# A helical minibinder against a Sel1 repeat family protein

## The starting design and its placement

The starting design is a 76-residue minibinder that lays its second and third helices against a Sel1 repeat family protein from an Alphaproteobacteria bacterium. All structures and outcomes here come from computational prediction, and real binding may differ.

Target sequence: MARLYLRSSVAAGHPGARGDGLDKRLLQAAEGGDAQAQCNLGILYSNGLDDNEHAVEVERSEAVKWLLAAADQGLLHAQLRLAEMYAEAPDISGSHTIACGWFLLAAKRLRGIHLHRARSGYERIASHLTPGQIDQARRFVRDWAAKPAETRSASTPSQNTKGPAQ

Starting binder sequence: MSEKERRRIGRAILAFIIIVLFAIRRATSSKREKERLMRLIYKVADNLEILYSMDPDDEEEEEEFEELFEELLKES

Here is the predicted structure of the unmutated complex.
């Protein structure tokens, strides 16, 4: 029910949600590396859920791809949303440890409602992680400040792993 | 109707939905369902922020909504 309301409201107010239908200018900006456009595109893909499991899986994969590209560029909202997508996934291959790392990283600079959101998400995930997994997440945050984003950019859409052609 | 007017209507709809979701959440006793509703509230807020990003001249409206959102969180 709530997902249906969200989709209807976005379609009424957001041009990128209509038809088959992402705004070509938004897509071109995201493909060109604009972090805010990548974040917006990722969020729009995350809205496009339907009851077809195949279509839902494709839209989730696209959402993660674009959010990761924006998060690797340091965009806080993308880091937060990406963390939530990892936290909502089954904890396979350390998905929740990864989520914890992105939550901690984003929370260092977030303010207001998004800071509260990041803290709440972290607390929910951390409650069932081991101290070693939490330490791994803290090391991720420390290493982020010390190094360029090249190690993370290997998963961006422009790296030919999950993204469209350059 | 203009694209800017369409976006303004969309922002009003999403803001109203968030207020309703907080009211539903306040009336819900299940901790798990309260958490689910809160995640939904944030997802609606994400889409509202996209609409605000398209009309930067309306910065005061966005700030007023952020203040309202914080009040709703404190009351819940």
């Amino acid at each position: 029910m709530a997902r249906l309301y969200l989709r209807s409201s976005v379609a009424a107010g957001h041009p990128g949600a209509r038809g088959d239908g992402l705004d070509k200018r938004l897509l071109q900006a995201a493909e060109g590396g604009d972090a805010q456009a990548q974040c917006n595109l990722g969020i729009l893909y995350s809205n496009g859920l339907d009851d077809n499991e195949h279509a839902v899986e494709v839209e989730r994969s696209e959402a993660v791809k674009w959010l990761l590209a924006a998060a690797d560029q340091g965009l806080l909202h993308a880091q937060l949303r990406l963390a939530e997508m990892y936290a909502e996934a089954p904890d396979i291959s350390g998905s929740h440890t990864i989520a914890c790392g992105w939550f901690l990283l984003a929370a260092k600079r977030l303010r207001g409602i998004h800071l509260h959101r990041a803290r709440s998400g972290y607390e929910r995930i951390a409650s069932h992680l081991t101290p070693g997994q939490i330490d791994q997440a803290r090391r991720f945050v420390r290493d982020w400040a010390a190094k360029p984003a090249e190690t993370r950019s290997a998963s961006t859409p422009s790296q030919n792993t999950k993204g469209p052609a350059q | 109707m203009s694209e800017k007017e369409r976006r303004r209507i969309g922002r009003a709809i999403l803001a109203f939905i968030i207020i309703v979701l907080f009211a539903i959440r306040r009336a819900t006793s299940s901790k798990r369902e309260k958490e689910r509703l809160m995640r939904l509230i944030y997802k609606v807020a994400d889409n509202l922020e996209i609409l605000y990003s398209m009309d930067p001249d309306d910065e005061e409206e966005e700030e007023e909504f952020e203040e309202l959102f914080e009040e709703l969180l404190k009351e819940s």

Binder helix 2 runs from the target's R124 and R117, past H77 and R81, to a stretch that includes N40, I43 and G13. Helix 3 lies beside the target's I113 and H116. Each variant makes one mutation in the current lead, initially the starting design, and that mutation is carried forward only if the variant takes over as lead.

## Along binder helix 2

I50R gives a large predicted loss. The binder's isoleucine rests against the target's N40 and I43, whereas arginine touches L44 instead and the binder shifts. A long, charged side chain is probably ill suited to a spot where a compact hydrocarbon lies against the target.

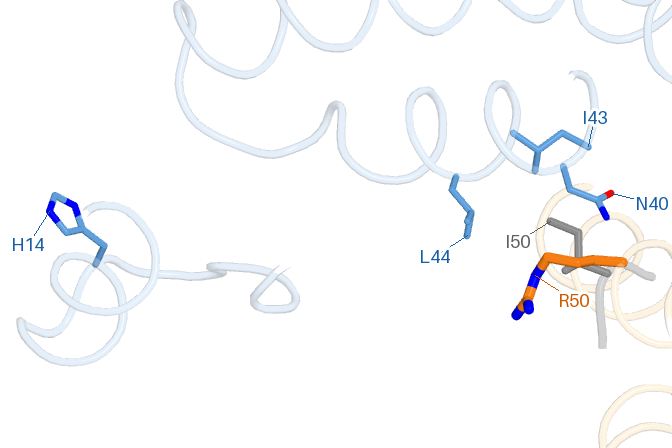
I50R near the target's N40, I43 and L44, with the old side chain in gray, the new one in orange and target residues in blue. Here and below, any dashes link polar atoms that lie close in one sampled model; only those that persist from model to model count as bonds in the text.

L40I leaves the modelled interface about as good as before, and the lead stands. Neither side chain keeps a steady contact with the target. Although the binder moves and its R39 comes to rest against the target's R124, this exchange of similar residues seems to matter little.

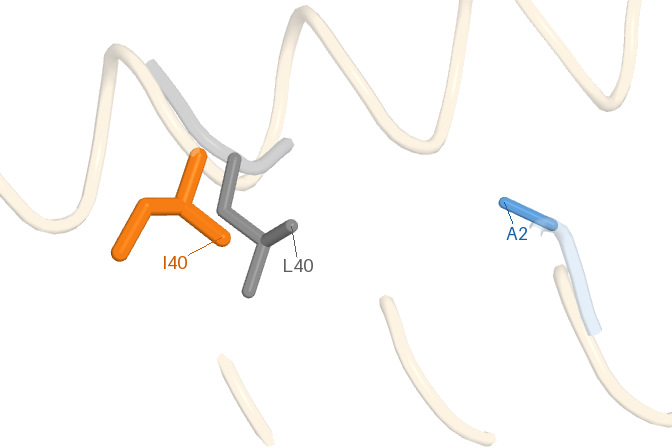
L40I, shown with the target's A2.

With E49V, the modelled interface improves greatly, and this variant becomes the current lead. Glutamate hydrogen bonds to the target's H77 and H114, while valine simply sits against H77. The binder resettles, bringing its F22 and Y42 onto the target's I113 and its S53 onto Q36. Like charges also separate: binder R39 from target R124, K43 from R81, and D46 from E84. A small nonpolar residue may allow a closer fit that is worth more than the lost hydrogen bonds.

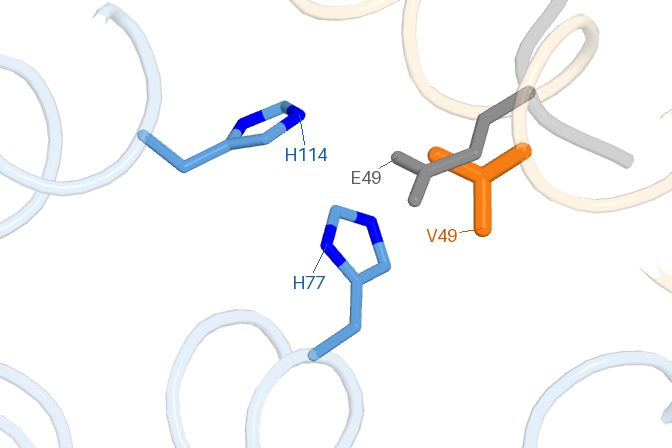
E49V beside the target's H77 and H114.

## The surfaces around target I113 and I43

Y42W brings a large predicted loss. Tryptophan meets the same target residues as tyrosine, I113 and R117, but the binder is displaced, its F22 leaving I113 and its E70 leaving G112. The larger ring may hold its own contacts at its neighbours' expense.

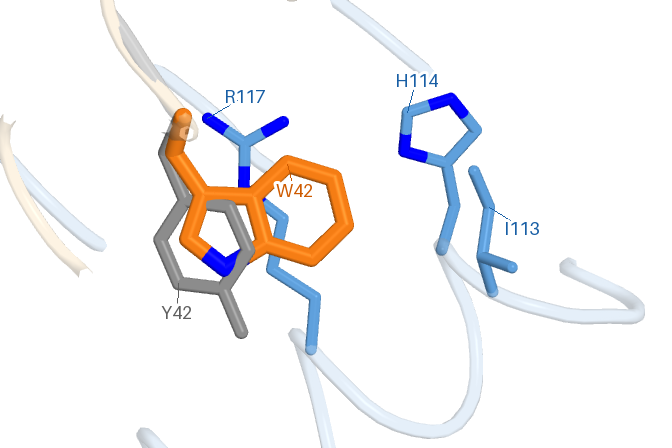
Y42W with the target's I113, H114 and R117, the old binder laid onto the new pose.

The modelled interface deteriorates with L73G. Leucine lies against the target's H116, but glycine only grazes I113. The binder's D46 also loses its salt bridge to R81, and F22 and V49 lose their partners. Removing the side chain probably withdraws support from this edge, and glycine tends to loosen a helix.

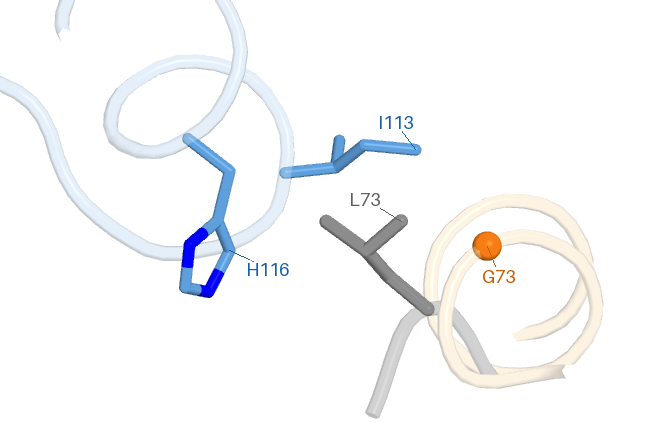
L73G next to the target's I113 and H116.

I50M also produces a predicted loss. In the current lead, the binder's isoleucine touches the target's N40, I43 and L44. Methionine keeps N40 and L44 but gives up I43 as the binder shifts, suggesting that a flexible, unbranched chain fits less well even though it is nonpolar.

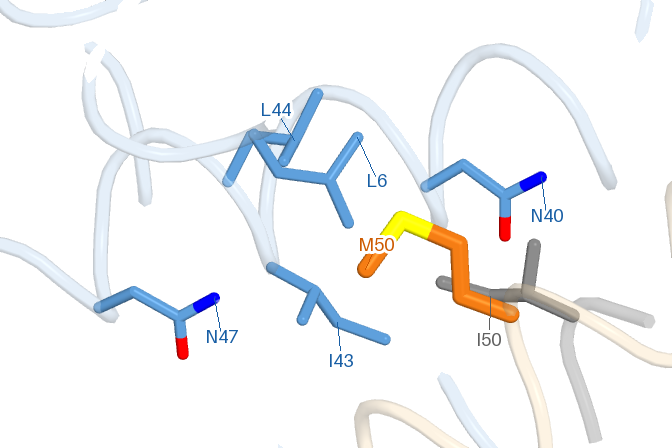
I50M among the target's N40, I43 and L44.

Under L73K, the modelled interface deteriorates sharply. Lysine hardly reaches the target's H116, against which leucine rested, and the binder's F22 and Y42 both come away from I113. A mobile, charged side chain appears to be a poor substitute for leucine's nonpolar surface.

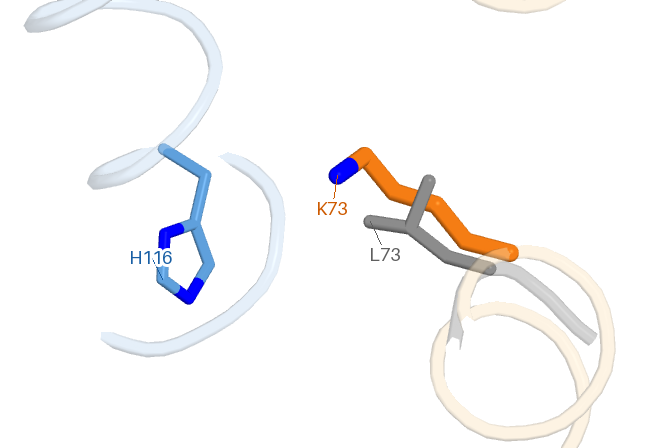
L73K near the target's H116, the old binder laid onto the new pose.

L73Y makes no appreciable predicted difference, so leucine stays. Tyrosine keeps the contact with the target's H116 and adds I113, while the binder's F22 loses I113, and these changes may cancel. Taken with glycine and lysine, this suggests that position 73 needs a sizeable, largely nonpolar side chain, with some freedom in shape.

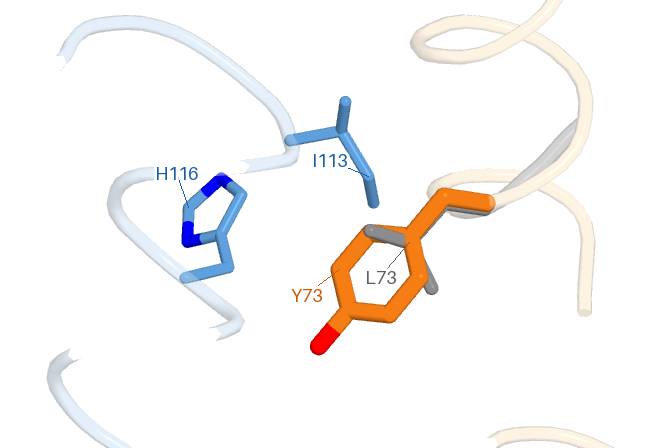
L73Y with the target's I113 and H116, the old binder laid onto the new pose.

A predicted loss follows F22M, in binder helix 1. Phenylalanine leans on the target's I113, whereas methionine finds no lasting partner. In the shifted pose, the binder's Y42 hydrogen bonds to H116 and V49 touches H114, apparently without making up for the missing ring.

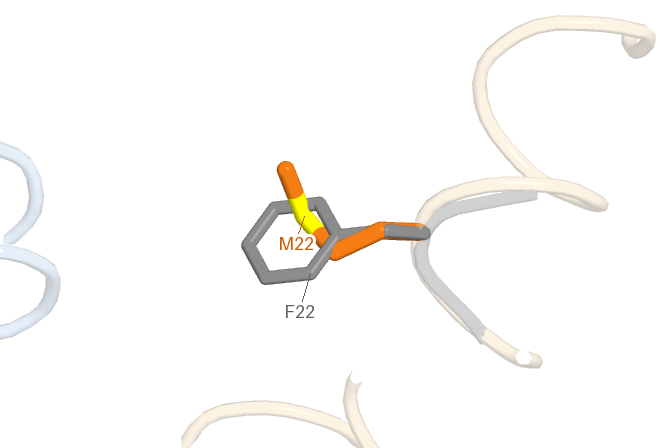
F22M, the old binder laid onto the new pose, with no target residue close enough to be drawn.

## Target Q36 to R81, and the loop at G112

S53T causes a large predicted loss. Serine sits against the target's Q36 and hydrogen bonds to N40, but threonine only brushes N40. The binder moves, with F22 and Y42 leaving the target's I113 and V49 leaving H77. Since threonine retains a hydroxyl, the likely difficulty is its extra methyl group in a tight space.

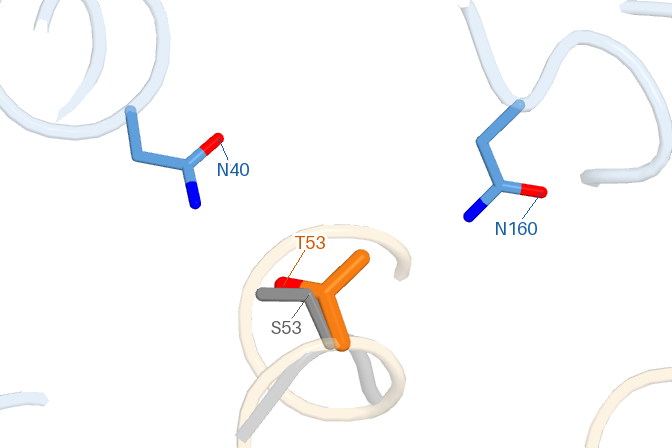
S53T with the target's N40 and N160, the old binder laid onto the new pose.

With D46V, the modelled interface deteriorates severely. The binder's aspartate hydrogen bonds to the target's H77 and forms salt bridges with R81 and R117. Valine can do neither, and the variant cannot be placed reliably, so its contacts are unknown. The carboxylate plausibly anchors helix 2 in this basic patch.

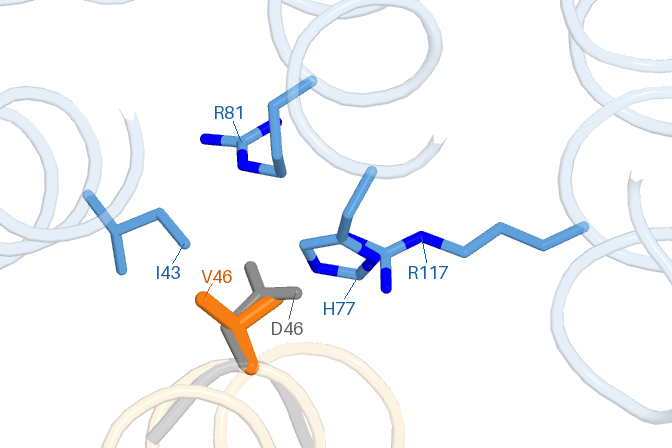
D46V near the target's H77, R81 and R117, the variant laid onto the earlier design's pose.

I50N likewise gives a large predicted loss. Isoleucine's contacts with the target's N40, I43 and L44 give way to a complex too uncertain to interpret. Asparagine is of broadly similar size but polar, which points to a need for hydrocarbon against I43 and L44.

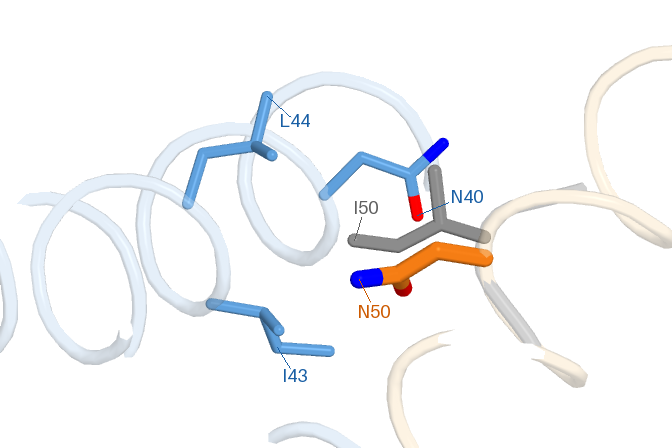
I50N near the target's N40, I43 and L44, the variant laid onto the earlier design's pose.

For S53D, the prediction is a loss. Aspartate makes only glancing contact with the target's Q36 and N40, and serine's hydrogen bond is gone. As with threonine, the binder shifts and its F22, Y42 and V49 lose contacts. Both replacements are larger than serine, consistent with limited room here.

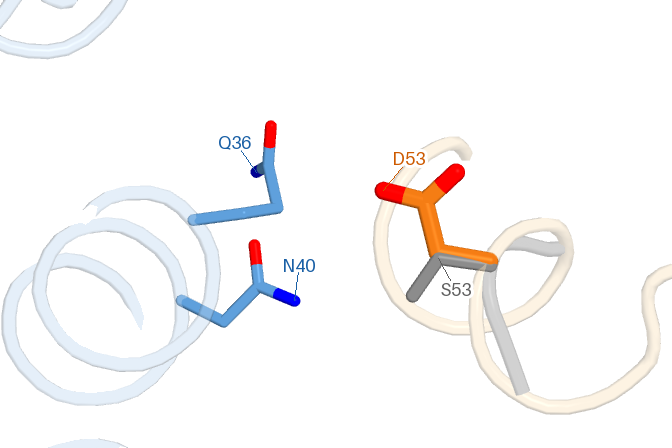
S53D beside the target's Q36 and N40, the old binder laid onto the new pose.

D46Y makes the modelled interface deteriorate greatly, leaving no trustworthy binding arrangement. Tyrosine lacks the charge that pairs aspartate with the target's R81 and R117, and its bulky ring may also crowd the space near H77.

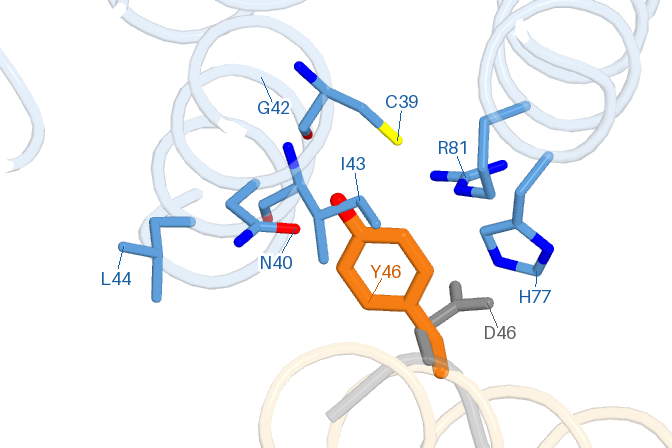
D46Y near the target's I43, H77 and R81, the variant laid onto the earlier design's pose.

I50L results in a predicted loss. Leucine touches the target's N40, I43 and L44 just as isoleucine does, so the contacts do not explain the difference. Isoleucine's branching close to the backbone may simply fit better.

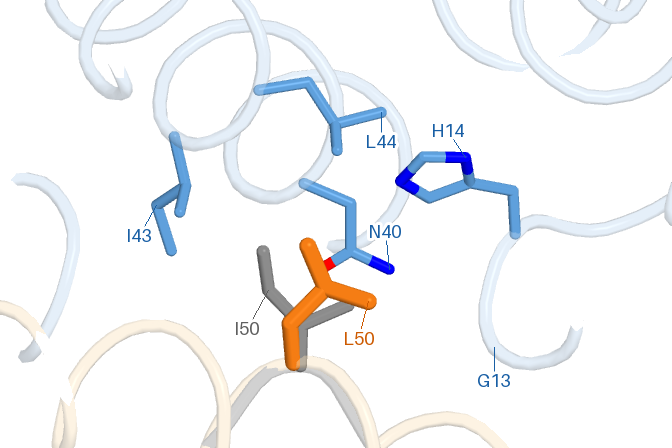
I50L among the target's N40, I43 and L44, the old binder laid onto the new pose.

D46Q leads to a large predicted loss, again with no dependable placement of the binder. Glutamine can form hydrogen bonds, but it is longer than aspartate and cannot make salt bridges with the target's R81 and R117. All the replacements tried here are neutral, so charge is the likeliest common cause, although shape may contribute.

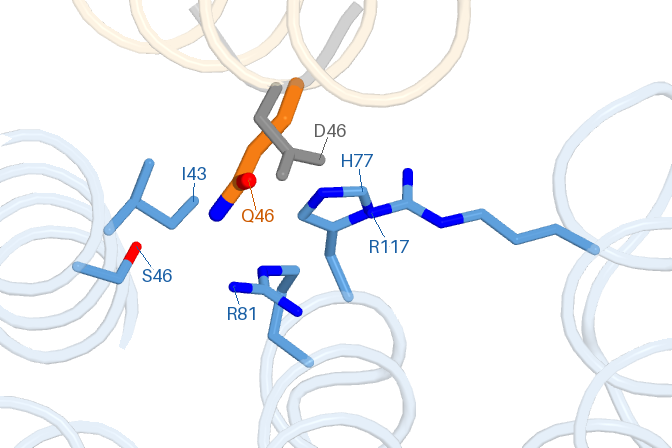
D46Q near the target's H77, R81 and R117, the variant laid onto the earlier design's pose.

The modelled interface improves with E70D, and this variant becomes the current lead. Glutamate touches the target's G112, while aspartate touches both G112 and I113. With the charge unchanged, the shorter side chain probably tucks more closely against this loop and the start of the adjoining helix.

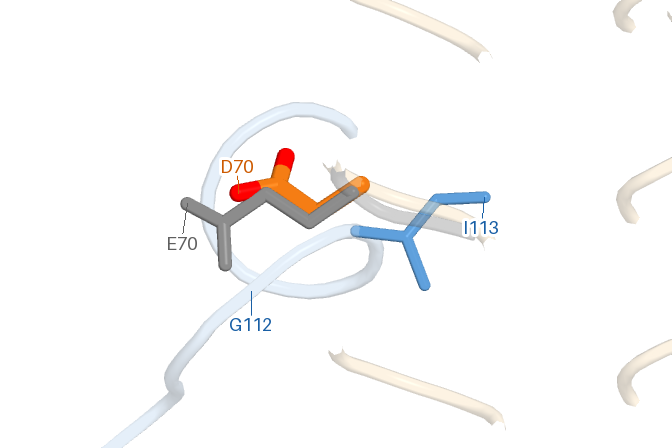
E70D beside the target's G112 and I113, the old binder laid onto the new pose.

## The interface as a whole

The best design carries E49V and E70D. It shows a large predicted gain over the start, and its interface is modelled with confidence.

Final binder sequence: MSEKERRRIGRAILAFIIIVLFAIRRATSSKREKERLMRLIYKVADNLVILYSMDPDDEEEEEEFEELFDELLKES

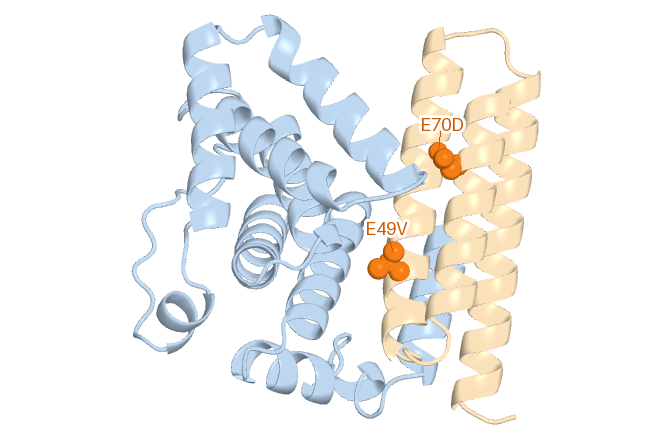
The final complex, with the target in pale blue, the binder in pale orange and the side chains that differ from the start as orange spheres.

The predictions favor a binder that sets an aspartate at position 46 among the target's H77, R81 and R117. Further along helix 2, they favor a small nonpolar valine at 49 against H77, isoleucine at 50 against N40, I43 and L44, and a small hydrogen-bonding serine at 53 beside Q36 and N40. Around the target's G112, I113 and H116, the preferred binder residues are phenylalanine at 22, tyrosine at 42, the short aspartate at 70, and leucine or tyrosine at 73.

The same predictions argue against removing the charge at binder position 46, restoring glutamate at 49, or putting a polar or charged residue at 50, where even leucine and methionine fall short. They also disfavor added bulk at 42 or 53, methionine in place of the ring at 22, and glycine or lysine at 73.